The binder, an antibody Fv, covered a surface of a PqqD family protein from Eubacteriales that ran from a turn between two strands, across a long loop, to a group of helices. The structures and effects described here came from computational prediction rather than measurement, and real binding may differ.

Target sequence: MKANKDFILREIAGESILLPVGGTAQKMSGLIDLNESGTLLWKRLQEECTERELVEVLLQEYDVDEATAKADVEKFIVRMRENGLIIG

Starting binder: VH: QVQLQQSGPRLVRPSQTLSLTCAISGDSITNTDSAWSWIRQSPSRGLEWLGRTYYSSSWYNYYAVSVKSRITVNPDTSRNQFTLQLNSVTPEDTALYYCAREVHESMIGKVFDYWGQGTLVTVSS VL: QSALTQPASVSGSPGQSITISCTGTSSDIGLSIFVSWYQQHPDKAPKVLLYDIDERASGVSSRFSGSKSGNTASLTISGLQAEDQADYHCSSQPSSNTWVFGGGTKLTVL

The predicted pose of the binder on its target:
């Protein structure tokens, strides 16, 4: 899986925001801001990766157990796919 | 434990400035994981978000279009508090005013998790 | 712009289930996961119940559940109890820095 290239991450007013670009910008009405951990996962998704690799990003950056990291990644992937932000 | 304590006058005359203060304990107003908002409630409009202040290396403020010509939200880091100023008030500004903390409850979802006790402000001549 | 529409009032008997609707546009509700629900008892500030449509806030009973279908989000309260008598507000974010709320729903428990 990887991030949809029609969305770019920008720091705007101190917040990490996903902006649609190109033809997608004409079809979108909302913006998505990411917290710190969501931003880390988005950066990893700039290249092809697995769900396990996303879990490993959280385990490396935070003092969190594997079950919690897996649950958080699963929710993130579902939400991002529902909004067309992840391909594959 | 986060607590938001409001203070300010409860009666304001038309054309004057409404001014309220929200004091924060259990968190820092400069916490970059949080934003700080004013929300009001009236029988005719329900809950209405008015504006927010947010710190990330600098202060960033956003205001609802309906009030943006009249509103200012000011942080005060030395007192760990923030204020609402609403200029040129009319009776339509009569409401129960709340301050609230905005946080990410998930990686992308945001909520108001802590609220002040509320201040009923009456605008009347 | 779009206001979120809620019924003004609903009622139910103890032990029953009730559902409160929150209807908006596709950008406010239909295509959004940024729907939250707040409970407000008389003379109290609102308290978050649900976020991201169906996720319960910490300490919230599993009797509260959320769903979305089309442009309507729903809060369902099962096993209705007298303490559930309150006002309920839905909200969403039409943009990253702005918020809208529904008009609120008064729940009466008979």
């Amino acid at each position: 899986m990887k991030a949809n290239k029609d969305f770019i991450l920008r720091e705007i007013a101190g917040e990490s925001i996903l902006l649609p670009v190109g033809g997608t910008a004409q079809k979108m009405s909302g913006l998505i801001d990411l917290n710190e951990s969501g931003t880390l996962l988005w950066k990893r998704l700039q290249e092809e990766c697995t769900e396990r690799e996303l879990v490993e990003v959280l385990l490396q950056e935070y003092d969190v157990d594997e079950a919690t990291a897996k649950a958080d990644v699963e929710k993130f992937i579902v939400r991002m796919r529902e909004n067309g932000l992840i391909i594959g | 434990q986060v607590q938001l304590q409001q203070s300010g006058p409860r009666l304001v005359r038309p054309s004057q400035t409404l001014s309220l203060t929200c004091a924060i304990s259990g968190d820092s107003i400069t916490n970059t994981d949080s934003a700080w908002s004013w929300i009001r409630q009236s029988p005719s409009r329900g809950l209405e978000w008015l504006g927010r202040t947010y710190y990330s290396s600098s202060w960033y403020n956003y205001y609802a279009v309906s009030v943006k010509s009249r509103i200012t939200v000011n942080p005060d880091t030395s007192r760990n508090q923030f204020t609402l100023q609403l200029n040129s008030v009319t009776p339509e500004d009569t409401a129960l005013y709340y301050c609230a903390r905005e946080v990410h409850e998930s990686m992308i979802g945001k909520v108001f998790d802590y609220w002040g006790q509320g201040t009923l402000v009456t605008v009347s001549s | 712009q779009s206001a979120l529409t809620q019924p003004a009032s609903v009622s139910g008997s103890p032990g029953q289930s009730i559902t409160i609707s929150c209807t908006g546009t596709s950008s406010d509700i239909g295509l959004s996961i940024f729907v939250s629900w707040y409970q407000q008892h008389p003379d109290k500030a609102p308290k978050v119940l649900l976020y991201d449509i169906d996720e319960r806030a910490s300490g919230v009973s599993s009797r509260f559940s959320g769903s979305k279908s089309g442009n309507t989000a729903s809060l369902t309260i099962s096993g209705l109890q007298a303490e559930d008598q309150a006002d309920y507000h839905c909200s969403s974010q039409p943009s990253s820095n702005t918020w809208v709320f529904g008009g609120g729903t008064k729940l009466t428990v008979l």

Residues are numbered sequentially along each chain, not by an antibody scheme; binder residues carry VH or VL, and all others are the target's. Initially, VH Met107 lay among the helices, VH Arg52 and VH Lys110 paired with Glu15 beside the turn, and VL Asp54 and VL Glu55 paired with Arg79 and Lys75, respectively. Each variant was compared with the best design so far, called the reference.

## Variant 1

When VH His104 to Phe and VL Asp54 to Gln were introduced, the predicted complex was weaker. VH His104 had rested against Asp33 and Asn35, and VL Asp54 had formed a salt bridge with Arg79. Neutral glutamine cannot keep that bridge, but the variant could not be placed reliably, and neither mutation could be singled out.

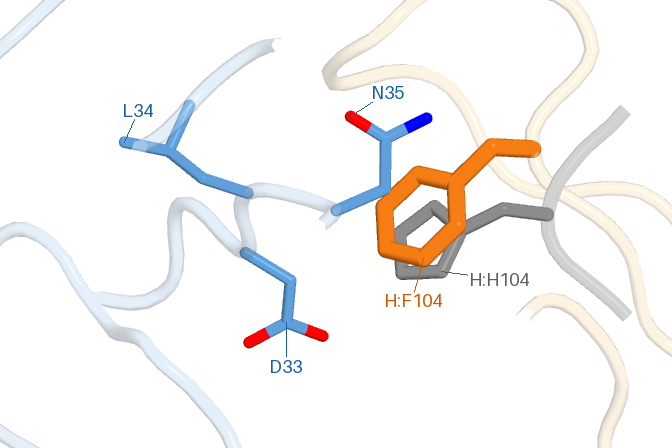
VH His104 to Phe beside Asp33, Leu34 and Asn35, with the old side chain gray, the new one orange and target residues blue. Throughout, dashed lines are the polar contacts of just the one model drawn; the text counts only contacts that most of the models share.

## Variant 2

Two changes were made to the binder: VH Ile108 to Phe and VL Phe34 to Tyr. The predicted outcome was a decline in binding. Both original residues had touched Ile32, and VH Ile108 also met Arg79. The mutations added bulk and a hydroxyl around one hydrophobic patch, but no dependable complex emerged to show which mattered.

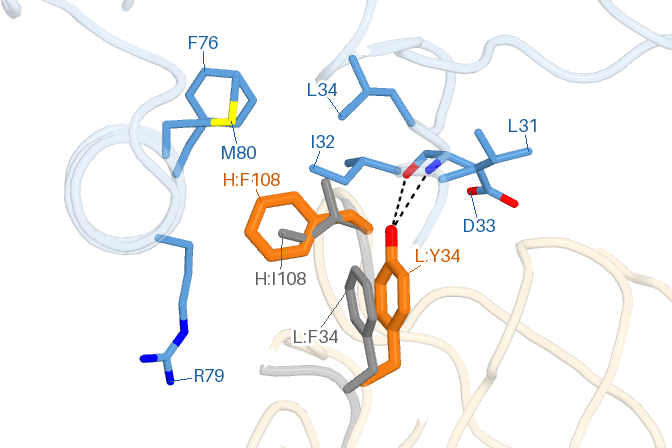
VH Ile108 to Phe and VL Phe34 to Tyr, with target Ile32, Phe76 and Arg79.

## Variant 3

For VH His104 to Phe with VH Lys110 to Arg, predicted binding was about the same as the reference. The phenyl ring kept the histidine's contacts and added Leu34. Arginine preserved the salt bridge to Glu15 but not that to Asp33. Gains and losses may have offset each other, and the pair was not retained.

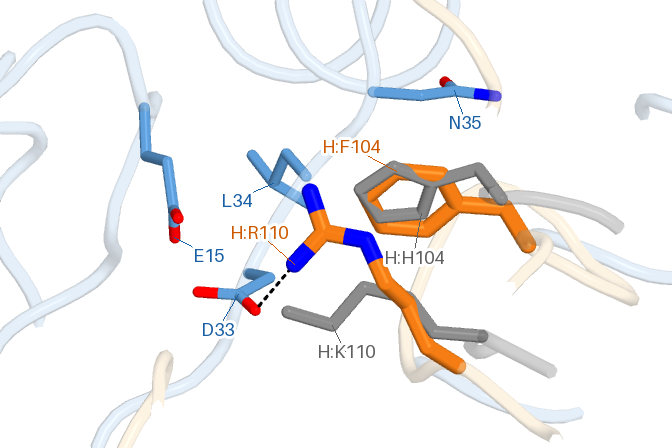
VH His104 to Phe and VH Lys110 to Arg, with target Glu15, Asp33 and Leu34.

## Variant 4

The computed verdict on VH Met107 to Phe with VH Lys110 to Arg was that binding worsened. VH Met107 had made a backbone hydrogen bond with Asn35 and nestled among Ser37, Gly38, Leu41, Leu58 and Phe76. The new arrangement was uncertain. Since the arginine had been tolerated in variant 3, the likelier cause was a rigid ring fitting poorly where a flexible chain had lain.

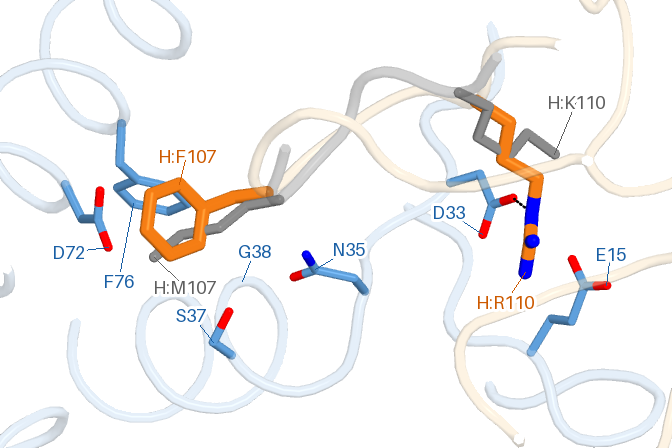
VH Met107 to Phe and VH Lys110 to Arg, with target Glu15, Asn35 and Phe76.

## Variant 5

VH Ile108 to Glu and VL Ser27 to Arg were predicted to weaken binding greatly. VL Ser27 had only grazed Ser29, whereas VH Ile108 had lain against Ile32 and Arg79. Burying a carboxylate there could cost more than pairing with Arg79 would repay, although no trustworthy placement was available to test this inference.

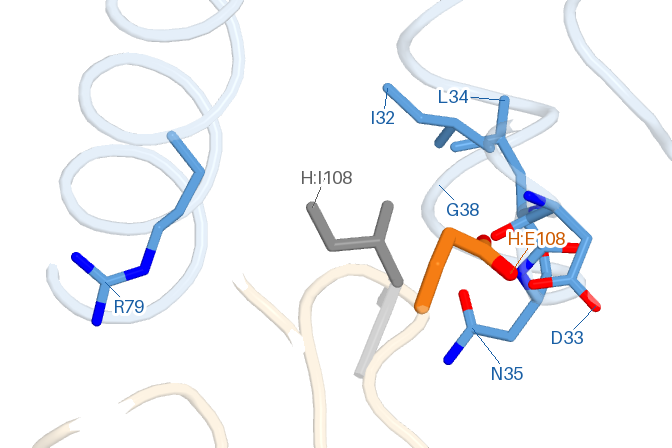
VH Ile108 to Glu, overlaid on the earlier complex, with target Ile32, Leu34 and Arg79.

## Variant 6

When VH His104 to Asn was introduced, the modelled complex was weaker. The histidine ring had covered Asp33 and Asn35, while the asparagine's contacts could not be established. The smaller amide probably offered this loop less packing surface.

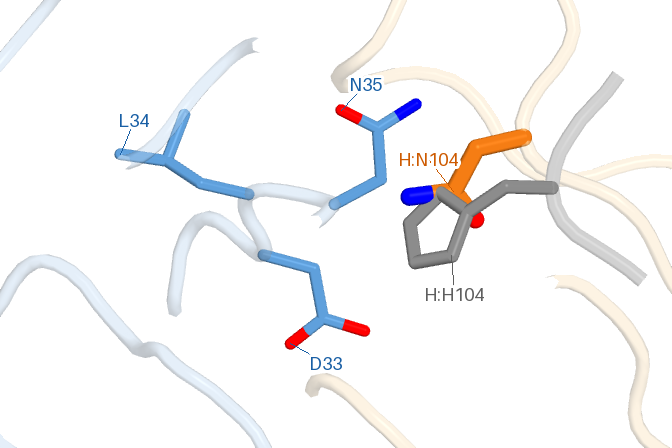
VH His104 to Asn, with target Asp33, Leu34 and Asn35.

## Variant 7

One change was made to the binder: VL Ser32 to Pro. The predicted outcome was an improvement in binding, and this became the reference. Neither residue contacted the target consistently. Elsewhere, VL Leu31 reached Ser29 and VL Ser96 reached Ile17, while VL Phe34 lost its packing against Ile32, and VL Glu55 against Lys75. Proline restricts the backbone, so it may have acted by shaping the first VL binding loop.

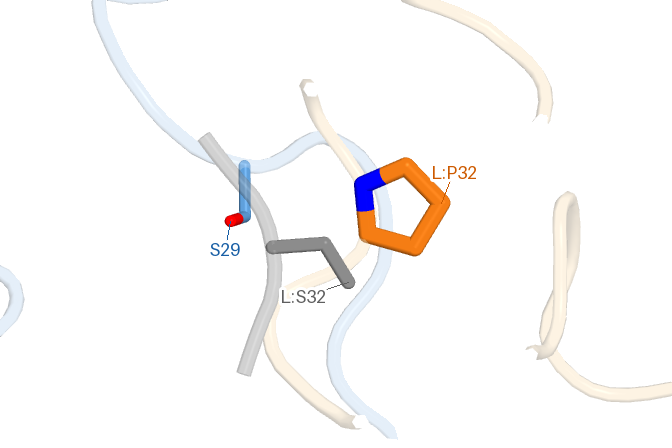
VL Ser32 to Pro, with the old binder overlaid on the new complex and target Ser29 drawn.

## Variant 8

For VH Met107 to Gln with VL Ser96 to Tyr, predicted binding fell far below the reference. The methionine had occupied the pocket lined by Leu41, Leu58 and Phe76, and the serine had touched Ile17 and Asp33. No credible binding geometry remained. A polar amide in the pocket, crowding by tyrosine, or both could have been responsible.

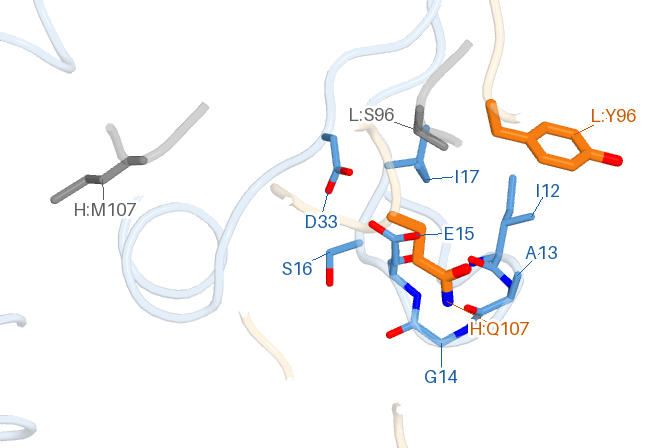
VH Met107 to Gln and VL Ser96 to Tyr, overlaid on the earlier complex, with target Ile12, Ile17 and Asp33.

## Variant 9

VH His104 to Leu and VH Ile108 to His were predicted to weaken binding severely. In the reference, VH His104 lay on Asp33 and Asn35, and VH Ile108 contacted Ile32, Leu34, Phe76 and Arg79. The variant's position was unresolved. Polar histidine may have suited that largely hydrophobic site poorly, and losing the ring at VH 104 may also have counted.

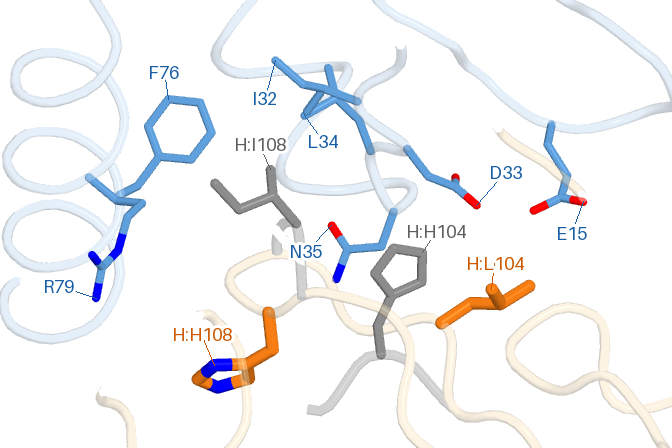
VH His104 to Leu and VH Ile108 to His, overlaid on the earlier complex, with target Ile32, Asn35 and Phe76.

## Variant 10

The computed verdict on VH His104 to Phe with VH Ile108 to Phe was that binding improved, and both were carried forward. Each ring kept its predecessor's contacts, with VH Phe104 adding Leu34 and VH Phe108 adding Met80. Fuller hydrophobic packing plausibly outweighed a lost hydrogen bond from VH Ser56 to Gly14. Both mutations had appeared earlier without benefit, but with other partners and without VL Pro32, so context seemed to matter.

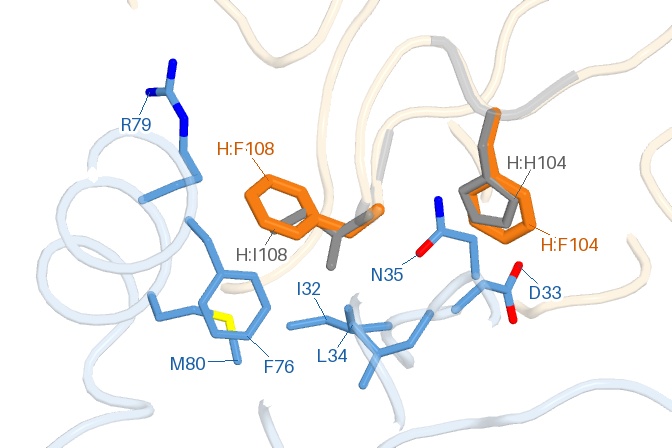
VH His104 to Phe and VH Ile108 to Phe, with target Leu34, Phe76 and Met80.

## Variant 11

When VH Ile29 to Val was introduced, predicted binding was essentially no different. Neither side chain made a stable contact with the target, which probably explained why removing one carbon mattered little. The reference was kept.

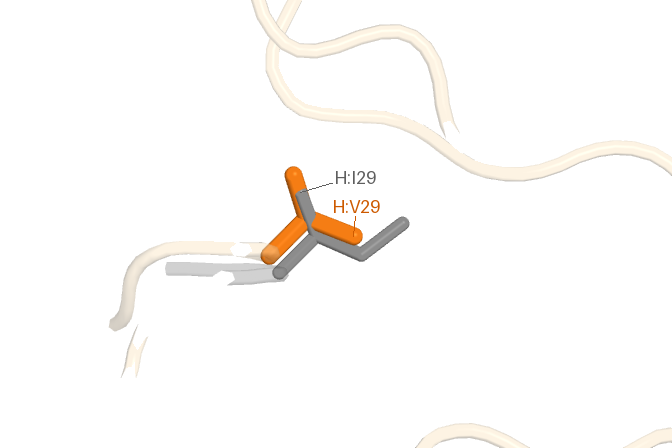
VH Ile29 to Val, with no target residue near enough to be drawn.

## Variant 12

The binder received two changes: VL Gln93 to Arg and VL Ser96 to Asn. The predicted outcome was better binding, giving a new reference. Where glutamine had merely brushed Asp33, arginine packed against it and formed salt bridges with both Asp33 and Glu15, while VH Lys110 gave up its Asp33 bridge. VL Asn96 exchanged the serine's packing on Ile17 for glancing contacts. The added positive charge was the likelier source of the gain, though it was never tested alone.

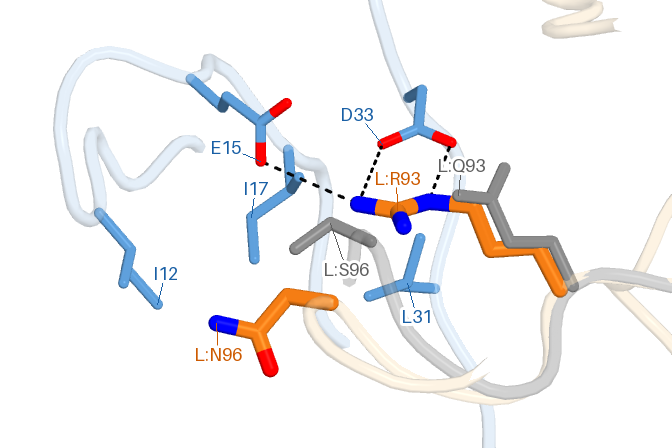
VL Gln93 to Arg and VL Ser96 to Asn, with target Glu15, Ile17 and Asp33.

## Variant 13

For VL Ile33 to Phe with VL Phe34 to Tyr, predicted binding was much weaker than the reference. VL residue 33 switched from Gly30 to Arg79 and Asn83. VL residue 34 traded packing against Ile32 and Arg79 for a hydrogen bond to the Asp33 backbone. VH Tyr54 also lost its hydrogen bonds to Ala13 and Glu15, suggesting that the larger side chains had shifted the wider interface.

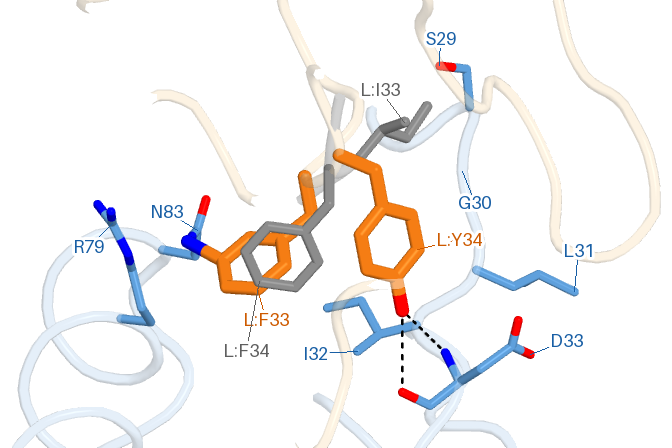
VL Ile33 to Phe and VL Phe34 to Tyr, with target Gly30, Ile32, Asp33 and Arg79.

## Variant 14

The computed verdict on VH Lys110 to Asp was that binding worsened sharply. Lysine had paired with Glu15 and leaned on Asp33. Although the variant could not be positioned with confidence, a carboxylate near these two acids would be expected to turn attraction into repulsion.

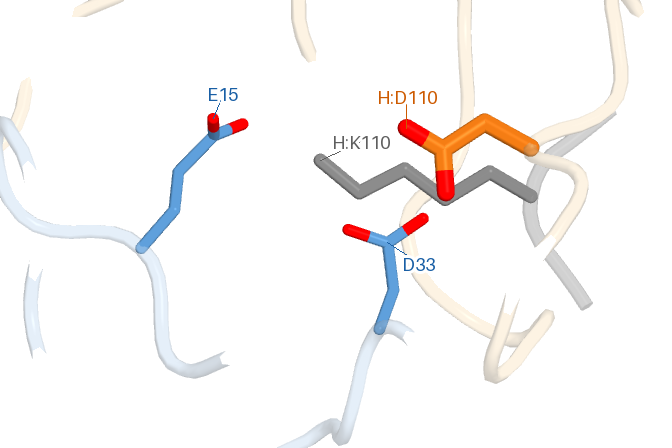
VH Lys110 to Asp, overlaid on the earlier complex, with target Glu15 and Asp33.

## Variant 15

VL Ile33 to Phe, on its own, was predicted to weaken binding. The contact with Gly30 gave way to contacts with Ile32 and Arg79, while VH Phe108 lost its hold on Ile32. The new ring may have competed for a surface that the binder already covered.

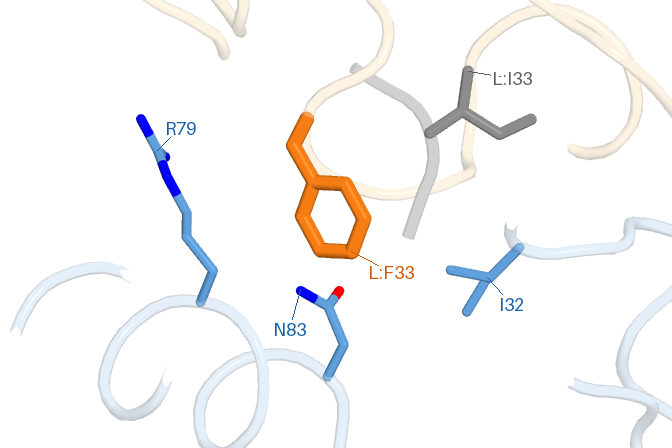
VL Ile33 to Phe, with the old binder overlaid on the new complex, beside target Ile32, Arg79 and Asn83.

## Variant 16

When VL Phe34 to Tyr was introduced alone, the modelled complex was weaker. Phenylalanine had packed against Ile32 and Arg79, whereas tyrosine held no consistent contact, suggesting that its hydroxyl was poorly accommodated. This mutation may therefore have contributed to the decline in variant 2 and compounded that caused by VL Phe33 in variant 13.

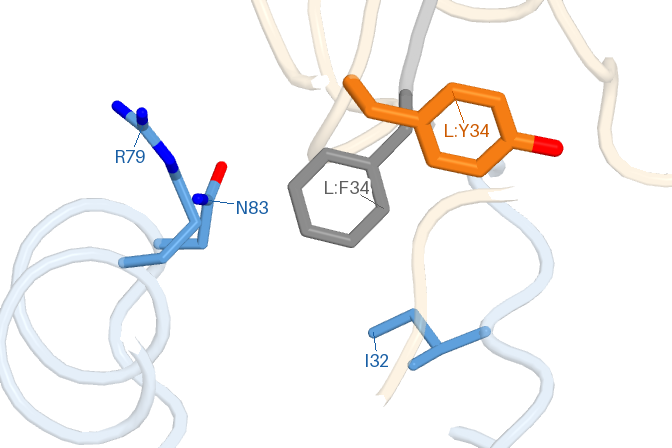
VL Phe34 to Tyr, with target Ile32, Arg79 and Asn83.

## Variant 17

Two mutations were made: VL Ile33 to Phe and VL Asp54 to Gln. The predicted outcome was a decline in binding. The ring left Gly30 for Ile32, Arg79, Asn83 and Leu85, and VH Phe108 again lost Ile32. Glutamine reduced the Arg79 salt bridge to a marginal contact. Because VL Phe33 was unfavorable alone, the cost of losing that bridge remained unclear.

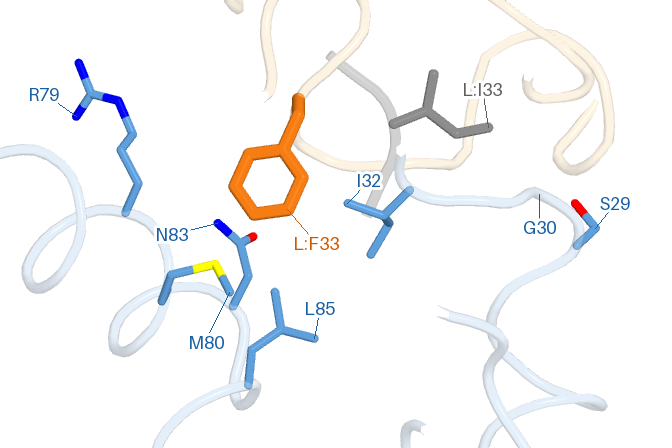
VL Ile33 to Phe, with target Gly30, Ile32, Arg79, Asn83 and Leu85.

## The resulting design

The best design was variant 12, which carried VH His104 to Phe, VH Ile108 to Phe, VL Ser32 to Pro, VL Gln93 to Arg and VL Ser96 to Asn. It was predicted to bind far better than the starting binder, with moderate confidence in the modelled interface.

Final binder: VH: QVQLQQSGPRLVRPSQTLSLTCAISGDSITNTDSAWSWIRQSPSRGLEWLGRTYYSSSWYNYYAVSVKSRITVNPDTSRNQFTLQLNSVTPEDTALYYCAREVFESMFGKVFDYWGQGTLVTVSS VL: QSALTQPASVSGSPGQSITISCTGTSSDIGLPIFVSWYQQHPDKAPKVLLYDIDERASGVSSRFSGSKSGNTASLTISGLQAEDQADYHCSSRPSNNTWVFGGGTKLTVL

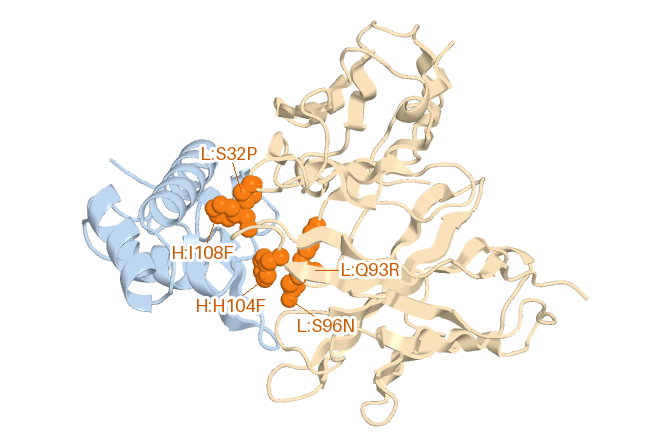
The whole final complex, with the target pale blue, the binder pale orange and the mutated side chains as orange spheres.

The predictions favored a hydrophobic center built on the third VH binding loop. Flexible methionine at VH 107 filled the pocket among Leu41, Leu58 and Phe76, and phenylalanines at VH 104 and VH 108, beneficial as a pair, covered Ile32 to Asn35 and reached Met80. Beside this center, they favored positive charge facing Glu15 and Asp33, supplied by VH Arg52, VH Lys110 and VL Arg93. Acidic VL Asp54 and VL Glu55 faced Arg79 and Lys75, although their contributions were never isolated. In the first VL loop, the preferred residues were proline at 32, isoleucine at 33 and phenylalanine at 34.

The predictions disfavored an acid at VH 110, asparagine at VH 104, phenylalanine at VL 33 and tyrosine at VL 34, each tested alone. On the weaker evidence of paired mutations, they also argued against polar side chains at VH 107 or VH 108, and against a rigid ring in the methionine's pocket.